# A nanobody for the mixed polar and greasy face of a YCII-related protein

The target is a YCII-related domain-containing protein from Deinococcus, and the binder is a nanobody. The site poses a mixed chemical problem. A helix offers charged and polar side chains with a small alanine among them, while neighbouring strands offer greasy side chains, a tyrosine and more charge. A binder has to satisfy the charges without giving up close contact with the greasy parts. Every structure and every outcome described here was computed, and nothing was measured in a laboratory.

Target sequence: MSENLFVLIVKYIRPSAEVEARRVEHREWLDVYYRQGRFLVSGPQVPRDGGIILAKGGTKADWEKIAQEDPFVTSGVAVYEVIEFEPVKRHGSLNLPDVPAVQ

Starting nanobody: QVQLVESGGGLVQAGDSLTLSCAASGRSISDLSMGWFRQHPGKEREFVASISSTGYLTYYADSVKGRFTISRDDVKNMVYLQMNSLKPEDTAVYYCAASRYAIPGGDEEIIDYWGQGTQVTVSS

In silico complex, binder last:
């Protein structure tokens, strides 16, 4: 019954200076999907070879299409891996009410 | 671990069509992007086409757009390249490739698995 979740993994494929040149646009793009409630949390990887976004709802194909809108992708500095998973358990502090919480 | 084996190459005449196949084994390709690269005699390998894990996104090199079509059959664990209106400049060894990432172009660094290649020769 709960919507599936998605891990969107960003891999940088250009030097860091080129990636940084697109970061403001990338953050603005992220904000669109955060405001829709579709992105839950995101950040750069450690070490900073890319980024990770946790997204909710839709289909895997939807997220492949949405990833193409990312200025990192349109500018050619990054590529995405999209991983879909079925959430079965959560901590109660996460606002995912359709996923069973551990008390 | 994925093994990729290409087939369907051969000698054809300009204007002919040919279908390449890539059989994958070791695991399902359903979560992988798949692609075709080619290597002309004496040159570096170049991107031909790719298809995302869902099949929704496809990419083509400009030199093959409108003539080549990539497809996948995840039940059979197969990837295909339909090559129409073949030209002598399409002569190359064709390689199947797989990646956890989308393959938008010729960046080979993101490729996780390569096939051994199949020769396509187009006579004038």
């Amino acid at each position: 019954m709960s919507e599936n979740l998605f891990v969107l993994i960003v891999k940088y494929i250009r030097p860091s200076a080129e990636v940084e040149a697109r970061r403001v646009e990338h953050r603005e793009w992220l904000d669109v999907y955060y405001r829709q409630g579709r992105f839950l949390v995101s950040g750069p990887q450690v070490p900073r070879d890319g980024g990770i976004i946790l997204a909710k709802g839709g289909t895997k194909a939807d997220w492949e299409k949405i990833a193409q809108e990312d200025p990192f992708v349109t500018s050619g500095v990054a590529v995405y891996e999209v991983i879909e998973f079925e959430p079965v358990k959560r901590h109660g502090s996460l606002n995912l009410p359709d996923v069973p919480a551990v008390q | 671990q994925v093994q990729l084996v290409e087939s369907g190459g051969g000698l054809v005449q300009a204007g002919d069509s040919l279908t390449l196949s890539c059989a994958a084994s070791g695991r399902s390709i359903s979560d992988l992007s798949m692609g075709w690269f080619r290597q002309h005699p004496g040159k570096e390998r170049e991107f031909v086409a790719s298809i995302s894990s869902t099949g929704y996104l496809t990419y083509y090199a400009d030199s093959v757009k409108g003539r080549f079509t990539i497809s996948r059959d995840d039940v059979k664990n197969m990837v295909y390249l339909q090559m129409n209106s073949l030209k002598p400049e399409d002569t190359a060894v064709y390689y199947c490739a797989a990646s956890r990432y989308a393959i938008p172009g010729g960046d080979e660094e993101i490729i996780d698995y390569w096939g051994q290649g199949t020769q396509v020769t187009v006579s004038s």

Residues are numbered sequentially along each chain as shown, not by an antibody scheme. On the target, the helix contributes Lys60, Ala61, Glu64, Lys65 and Gln68, and the strands contribute Ile9, Lys11, Val79, Tyr80, Glu81 and Val82. In the starting model, the binder's CDR2 lay along the helix and its CDR3 lay mostly against the strands.

## The helix from Lys60 to Gln68

The first variant was p.Tyr56Asn, in CDR2. The binder's Tyr56 rested on the target's Ala61 and Lys65. The variant ranked better in predicted binding and became the running best. Asn56 still met Ala61 but no longer reached Lys65. The contacts do not explain the gain, since the smaller side chain touched less of the target.

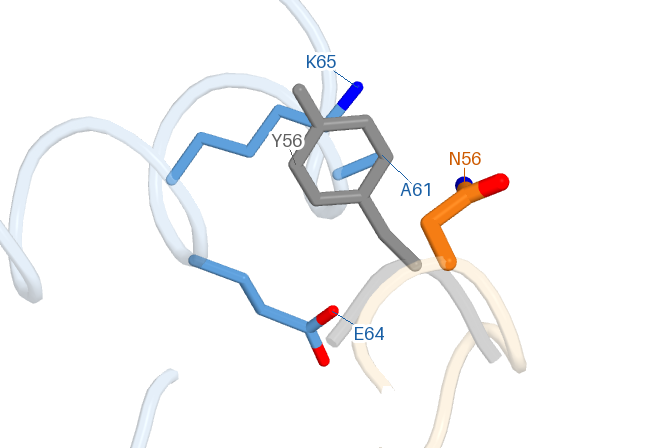
Close-up of p.Tyr56Asn, with the old side chain in gray, the new one in orange and the target's Ala61, Glu64 and Lys65 in blue. The close-ups each come from a single predicted structure, whose polar contacts are dashed; only those that persist from model to model count as bonds in the text.

Next came p.Ser30Val + p.Tyr59Ser + p.Arg100Lys, spread over all three CDRs. Ser30 had no steady contact, Tyr59 hydrogen-bonded to the target's Gln68, and Arg100 lay against Glu81. This variant ranked worse, so the running best stayed as it was. Val30 found no contact either, Lys100 kept its place by Glu81, and Ser59 lost Gln68. That lost contact may have contributed, though the changes were never separated.

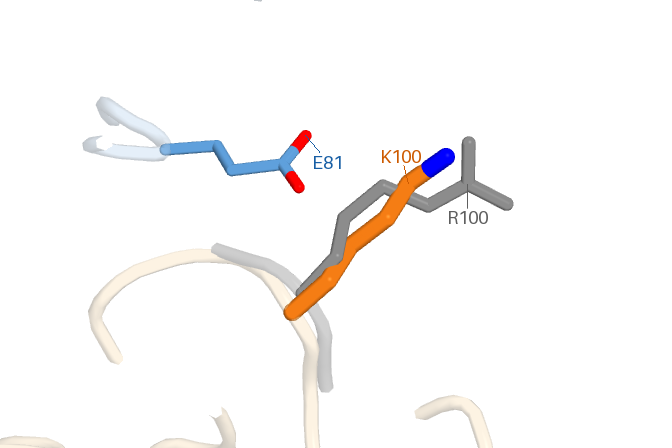
Close-up of p.Arg100Lys beside the target's Glu81.

The variant p.Thr54Ser + p.Leu57Asn + p.Ala102Met changed two CDR2 positions and one in CDR3. Thr54 touched Lys60, Ala61 and Glu64 and hydrogen-bonded to Glu64. Leu57 lay over Glu64, Lys65 and Gln68, and Ala102 shared a backbone-to-backbone hydrogen bond with Tyr80. The variant ranked better, and all three changes were carried forward. Ser54 held on to Lys60, Ala61 and its Glu64 hydrogen bonding. Asn57 hydrogen-bonded to Glu64 and to the backbone of Ala61 while touching Lys65. Met102 kept the backbone bond and added contacts with Glu64 and Gln68, although Tyr59 lost its hydrogen bond to Gln68. A polar residue at 57 and a longer one at 102 plausibly suited the helix better, but the credit cannot be divided.

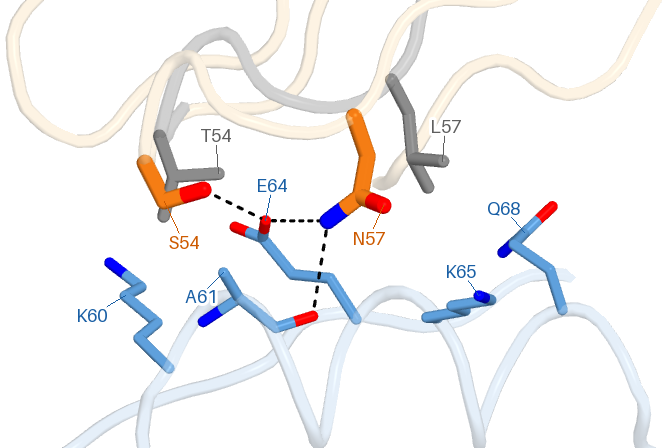
Close-up of p.Thr54Ser and p.Leu57Asn near the target's Lys60, Ala61, Glu64, Lys65 and Gln68.

## The strand residues Val79 to Glu81

The variant p.Tyr101Phe removed only a hydroxyl group from CDR3. Tyr101 lay across the target's Lys11, Val79, Tyr80 and Glu81. The variant ranked level with the running best, which was left unchanged. Phe101 touched the same four residues, which suggests that the ring mattered more here than the hydroxyl.

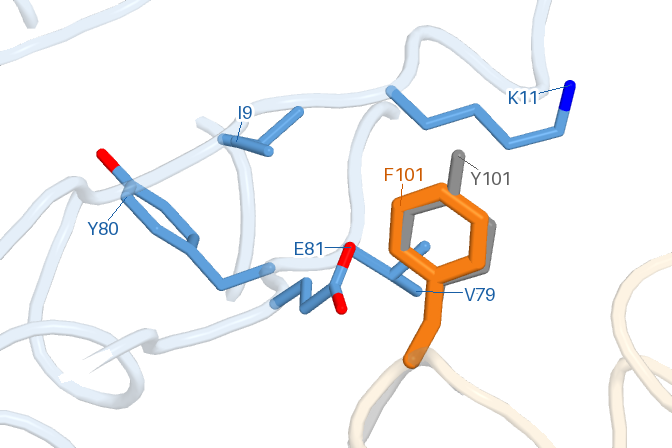
Close-up of p.Tyr101Phe against the target's Ile9, Lys11, Val79, Tyr80 and Glu81.

At the same position, p.Tyr101Arg replaced that ring with a long, positively charged chain. It ranked far worse and was dropped. The model gave no trustworthy placement for the variant, so its new contacts cannot be read. Losing the aromatic ring is a likely cause, since this was the only change.

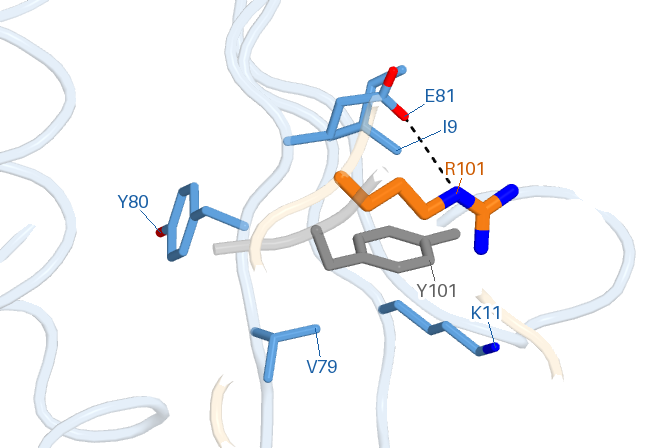
Close-up of p.Tyr101Arg at the target's Ile9, Lys11, Val79, Tyr80 and Glu81.

The variant p.Ser54Glu + p.Asn57Tyr + p.Tyr101Trp joined two CDR2 changes to another at 101. Ser54 and Asn57 both hydrogen-bonded to Glu64, and Tyr101 covered its usual four strand residues. The variant ranked far worse, and none of its changes was kept. Trp101 retained those four contacts and added Ile9. Glu54, however, sat close to the like-charged Glu64, while Tyr57 touched only Gln68. Ser52 also lost its contact with Glu64. Repulsion between the two glutamates probably hurt, but the effect of tryptophan alone remains unknown.

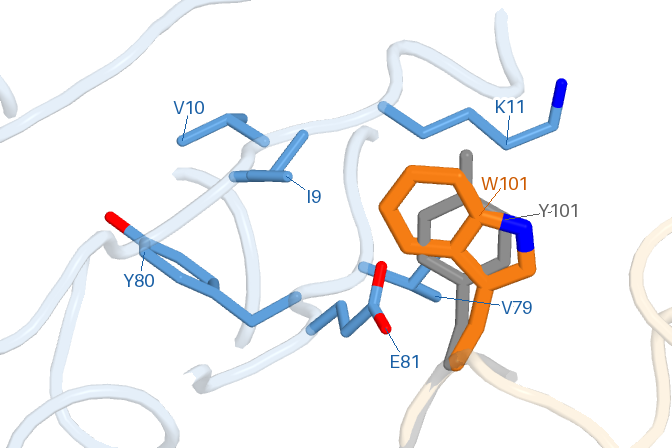
Close-up of p.Tyr101Trp with the target's Ile9, Val10, Lys11, Val79, Tyr80 and Glu81.

## Between the helix and the strands

In p.Ser52Gln + p.Asn57Ser + p.Pro104Val, the old Ser52 touched Glu64 and hydrogen-bonded to it. Asn57 bonded to Glu64 and the Ala61 backbone, and Pro104 rested on Val73 and Val79. This variant ranked worse and was not adopted. Gln52 touched Glu64 without a hydrogen bond, and Ser57 kept its bond to Glu64 but lost both Ala61 and Lys65. Val104 met Gln68 instead of the two valines, while Met102 gained Tyr80. The loss of polar bonds to the helix may explain part of the drop.

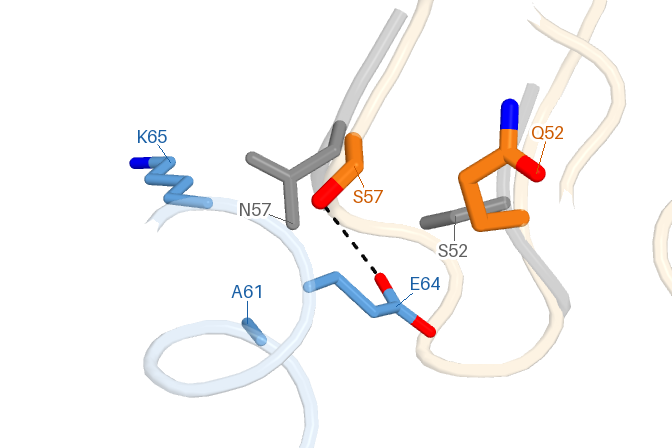
Close-up of p.Asn57Ser and p.Ser52Gln near the target's Ala61, Glu64 and Lys65.

The variant p.Ser54Tyr + p.Arg100His + p.Tyr101Thr touched both loops. Ser54 served Lys60, Ala61 and Glu64, Arg100 formed a salt bridge with Glu81, and Tyr101 covered the strands. It ranked far worse, leaving the running best in place. No reliable pose emerged, so no new contacts can be described. The bulk at 54 and the missing ring at 101 are both plausible causes.

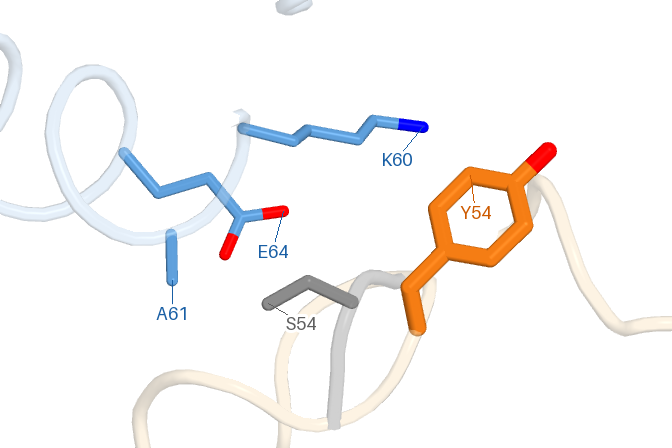
Close-up of p.Ser54Tyr, laid onto the earlier design's pose, near the target's Lys60, Ala61 and Glu64.

Then came p.Asn57Pro + p.Arg100Tyr + p.Tyr101Asn. Asn57 supplied hydrogen bonds to Glu64 and the Ala61 backbone, Arg100 paired with Glu81, and Tyr101 lay on the strands. The variant ranked far worse and went no further. Again the predicted complex was too uncertain to read. Asn101 is polar and has no ring, which may have weakened the strand contact, but the other two changes could have done as much.

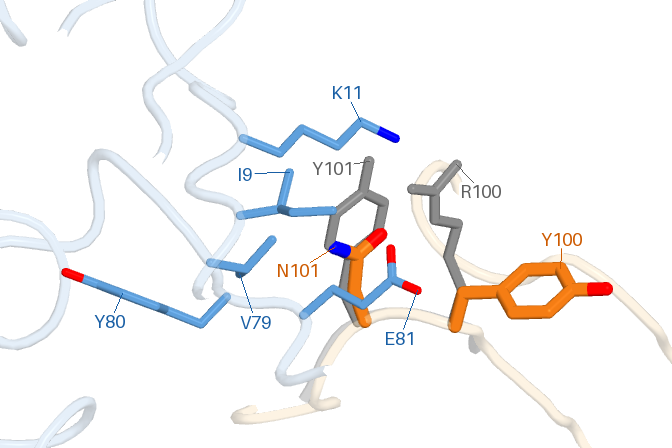
Close-up of p.Tyr101Asn and p.Arg100Tyr near the target's Ile9, Lys11, Val79, Tyr80 and Glu81.

Three neighbouring CDR2 positions changed in p.Ser52Ala + p.Ser53Met + p.Asn57Gly. Ser52 hydrogen-bonded to Glu64, Ser53 to both Lys60 and Glu64, and Asn57 to Glu64 and the Ala61 backbone. The variant ranked far worse and was set aside. Ala52 still touched Glu64. Met53 lay on Lys60, with only its backbone bonding to Glu64, and Gly57 made just a faint contact with Gln68. Ser54 lost Lys60, while Ile110 gained Lys11. Together the changes stripped polar side chains from a charged stretch of helix, a likely reason for the fall.

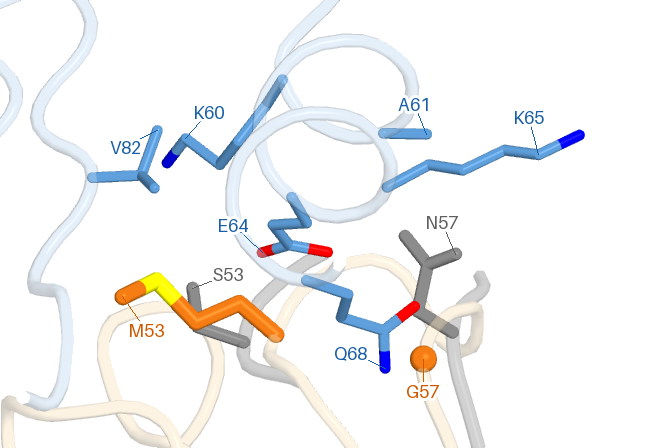
Close-up of p.Ser53Met and p.Asn57Gly near the target's Lys60, Ala61, Glu64, Lys65, Gln68 and Val82.

The variant p.Ser52Asp + p.Tyr59Lys + p.Ile110Pro began from a Ser52 bonded to Glu64, a Tyr59 resting on Gln68 and an Ile110 resting on Val79. It ranked far worse, and the running best stood. With no dependable pose, there are no contacts to compare. Placing a negative Asp52 near Glu64 was probably unfavourable, though its share of the loss is unknown.

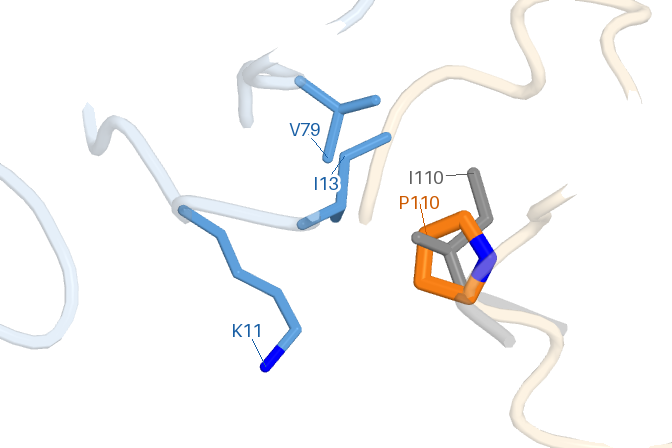
Close-up of p.Ile110Pro near the target's Lys11, Ile13 and Val79.

The CDR3 variant p.Tyr101Ile + p.Met102Tyr + p.Pro104Val altered a ring on the strands, a side chain on Glu64 and Gln68, and a proline on Val73 and Val79. It ranked far worse and was discarded. The model could not place it with confidence. Ile101 is greasy but not aromatic, so the lost ring is one possible cause among the three changes.

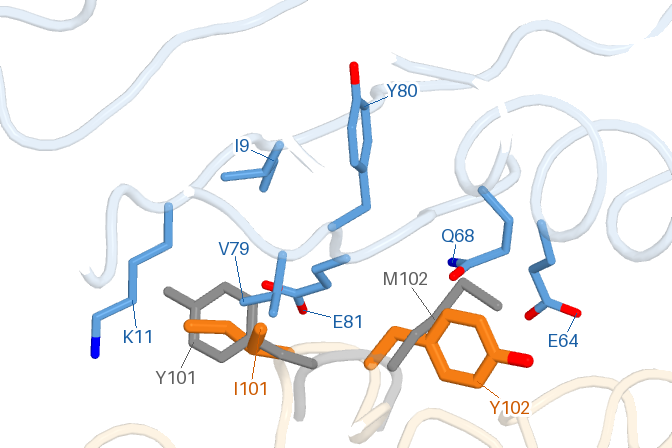
Close-up of p.Met102Tyr and p.Tyr101Ile near the target's Ile9, Lys11, Glu64, Gln68, Val79, Tyr80 and Glu81.

## Around Val73, Val79 and Ile13

In p.Ser52Asp + p.Pro104Lys + p.Glu109Asp, Ser52 had its hydrogen bond to Glu64, Pro104 lay on Val73 and Val79, and Glu109 just grazed Ile13. The variant ranked far worse and was not kept. Asp52 sat close to Glu64, which carries the same charge. Lys104 gave up the valines for contact and a hydrogen bond with Gln68, Asp109 had no steady partner, and Met102 gained Tyr80. Charge repulsion at Glu64 is the likeliest reason the contacts offer.

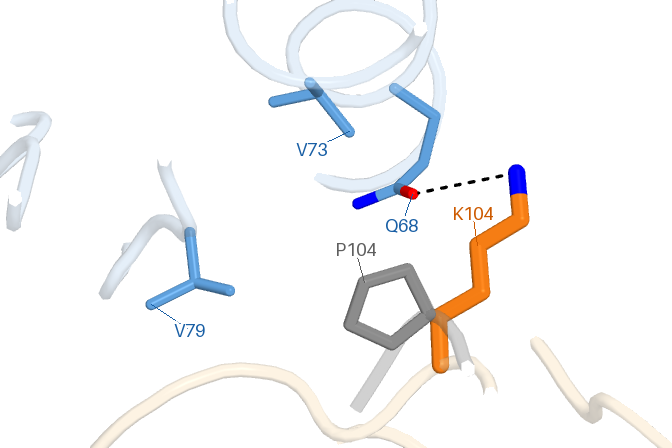
Close-up of p.Pro104Lys near the target's Gln68, Val73 and Val79.

The variant p.Tyr101Phe + p.Met102Phe + p.Pro104Thr returned to three CDR3 positions. Tyr101 covered the strand residues, Met102 touched Glu64 and Gln68, and Pro104 lay on Val73 and Val79. It ranked worse, so nothing changed in the running best. Phe101 kept all its contacts, and Phe102 kept Gln68 and the backbone bond to Tyr80 but lost Glu64. Thr104 made only slight contact with Gln68 and Val79. Elsewhere, Tyr59 lost Gln68 and Ile110 gained Lys11. The weaker contacts at 102 and 104 may both have counted.

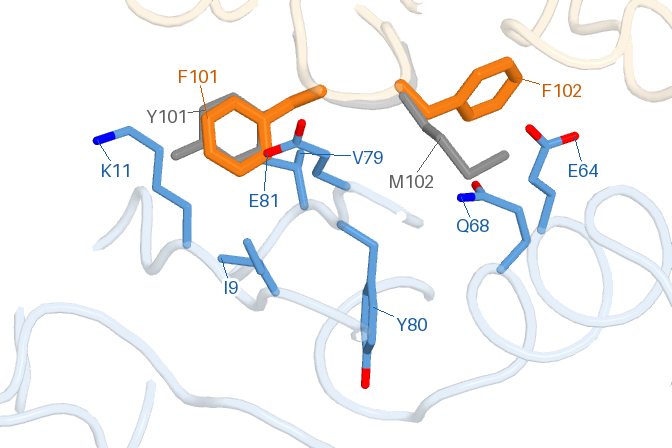
Close-up of p.Tyr101Phe and p.Met102Phe near the target's Ile9, Lys11, Glu64, Gln68, Val79, Tyr80 and Glu81.

In p.Ser54Gly + p.Tyr101Val + p.Asp107Ser, the old residues were Ser54 on the helix, Tyr101 on the strands and Asp107 against Ile13. The variant ranked far worse and was abandoned. Its pose was too uncertain to yield contacts. Val101 lacks an aromatic ring and Gly54 lacks a side chain that could bond to Glu64, and either could have contributed.

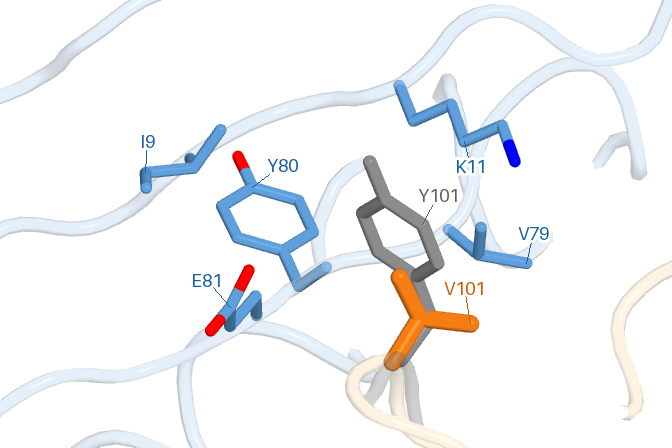
Close-up of p.Tyr101Val near the target's Ile9, Lys11, Val79, Tyr80 and Glu81.

## From Ala61 across to Glu81

The variant p.Asp31Ser + p.Asn56Leu + p.Tyr101Phe had one change in each CDR. Asp31 made no steady contact, Asn56 touched Ala61, and Tyr101 covered Lys11, Val79, Tyr80 and Glu81. It ranked better and became the new running best, with all three changes kept. Ser31 remained without a contact, while Leu56 and Phe101 met the same residues as before. Pro104 lost Val73. The contacts do not account for the gain, and p.Tyr101Phe had made no difference by itself in the earlier background.

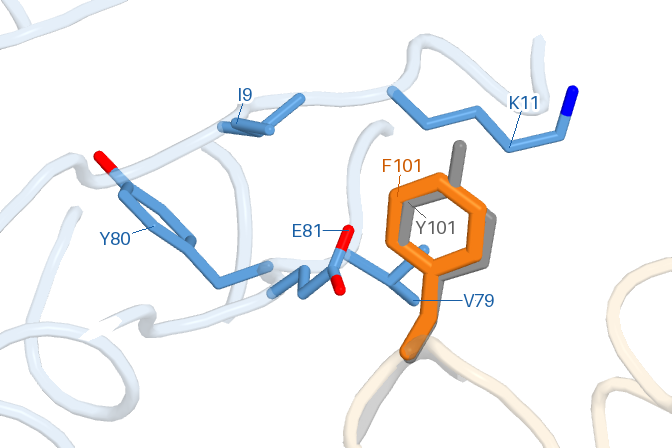
Close-up of p.Tyr101Phe near the target's Ile9, Lys11, Val79, Tyr80 and Glu81.

In p.Ser53Arg + p.Ser54Ala + p.Asp107Gly, Ser53 hydrogen-bonded to Lys60 and Glu64, Ser54 held Lys60, Ala61 and Glu64, and Asp107 touched Ile13. The variant ranked far worse and was rejected. Arg53 did form a salt bridge with Glu81 and a hydrogen bond to the Val82 backbone, but it also sat near the like-charged Lys60. Ala54 and Gly107 had no steady contacts. Ser52 lost its contact with Glu64, though not its hydrogen bond, and Pro104 lost Val79. The new salt bridge apparently did not make up for the lost helix contacts.

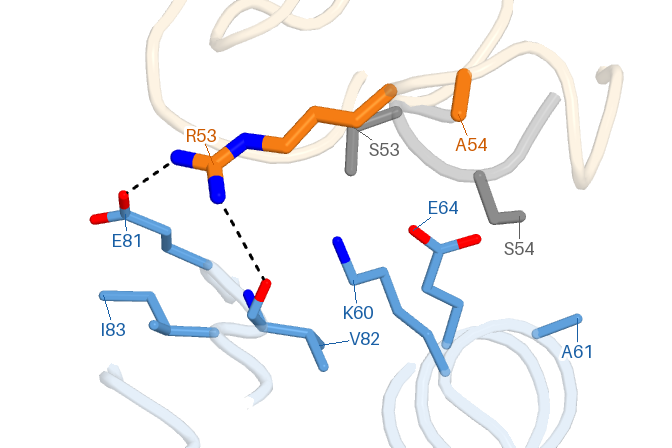
Close-up of p.Ser53Arg and p.Ser54Ala near the target's Lys60, Ala61, Glu64, Glu81, Val82 and Ile83.

The variant p.Met102Leu + p.Pro104Ile + p.Glu109Pro changed only CDR3. Met102 touched Glu64 and Gln68, Pro104 lay on Val79, and Glu109 had no steady contact. It ranked worse and was not carried forward. Leu102 kept Glu64 and the Tyr80 backbone bond but lost Gln68, and Ile104 moved from Val79 to Gln68. Pro109 touched nothing steadily. Glu108 gained a salt bridge with Arg14 and Ile110 gained Ile13, while Tyr59 lost Gln68 and Asp107 lost Ile13. The shorter reach of Leu102 may have played a part.

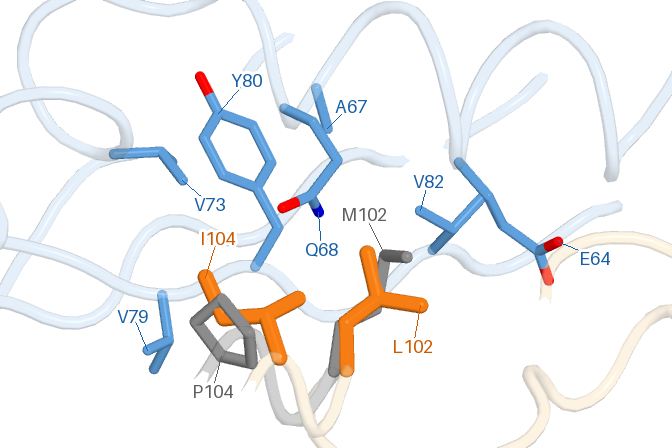
Close-up of p.Met102Leu and p.Pro104Ile near the target's Glu64, Ala67, Gln68, Val73, Val79, Tyr80 and Val82.

The variant p.Ser53Trp made a single change in CDR2, where Ser53 hydrogen-bonded to Lys60 and Glu64. It ranked far worse, and the running best was retained. No credible pose was found, so the new contacts are unknown. A large aromatic side chain was probably a poor substitute for a small polar one here.

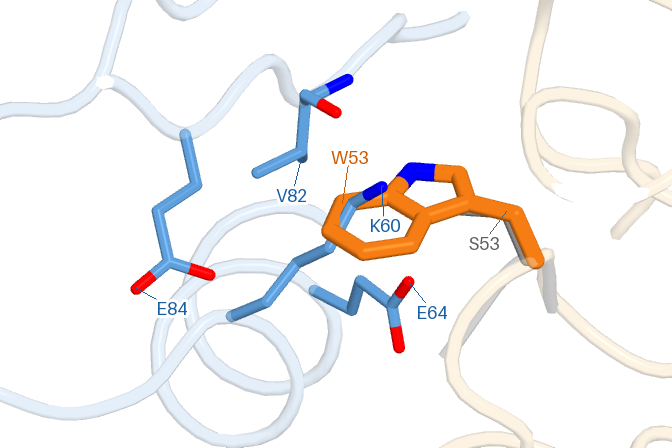
Close-up of p.Ser53Trp, laid onto the earlier design's pose, near the target's Lys60, Glu64, Val82 and Glu84.

## The finished interface

The overall best was the design that came out of p.Asp31Ser + p.Asn56Leu + p.Tyr101Phe. Relative to the start it carried p.Asp31Ser + p.Thr54Ser + p.Tyr56Leu + p.Leu57Asn + p.Tyr101Phe + p.Ala102Met. It ranked far better than the starting design, and its interface was predicted with confidence.

Final nanobody: QVQLVESGGGLVQAGDSLTLSCAASGRSISSLSMGWFRQHPGKEREFVASISSSGLNTYYADSVKGRFTISRDDVKNMVYLQMNSLKPEDTAVYYCAASRFMIPGGDEEIIDYWGQGTQVTVSS

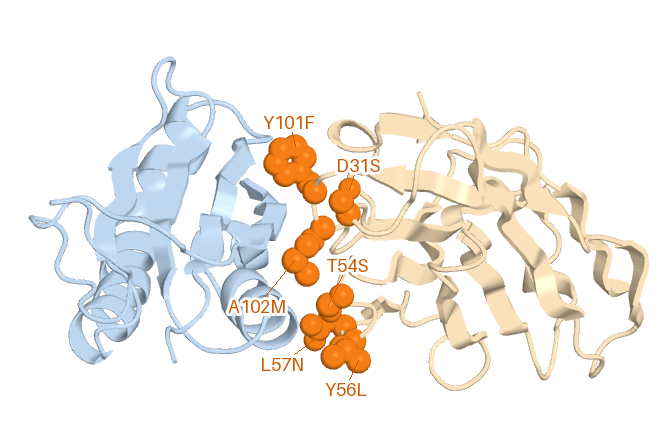
The whole final complex, with the target in pale blue, the binder in pale orange and the side chains that differ from the start as orange spheres.

## What this target wants from a binder

Against the helix, the predictions favor small polar side chains in CDR2. Ser52, Ser53 and Ser54 all bonded to Glu64, and Ser53 also bonded to Lys60. Every replacement tried at these three positions after Ser54 was in place lost ground, although only p.Ser53Trp was tested alone. Acidic residues at 52 or 54 are best avoided, because the models put them close to Glu64. Asn57 is favored for its bonds to Glu64 and the Ala61 backbone, and no later substitute held up, always in company with other changes. Position 56, over Ala61, was more tolerant: asparagine improved on tyrosine, and leucine arrived with a further gain that it shared with two other changes.

Against the strands, the predictions favor an aromatic ring at 101, lying on Lys11, Val79, Tyr80 and Glu81. Tyrosine and phenylalanine ranked alike when compared directly, and arginine alone ranked far worse. Threonine, asparagine, isoleucine and valine also failed, but only in combinations, and tryptophan was never isolated. Arg100 suits Glu81 through opposite charge, and its replacements all appeared in losing variants.

Between the two surfaces, Met102 is favored for reaching Glu64 and Gln68, and Pro104 for resting on Val79. Leucine, phenylalanine and tyrosine at 102, and valine, lysine, threonine and isoleucine at 104, all came in variants that lost ground. Since those changes arrived together, the advice for each position is provisional. Tyr59 and Ile110 are also better left alone on present evidence, with the same doubt.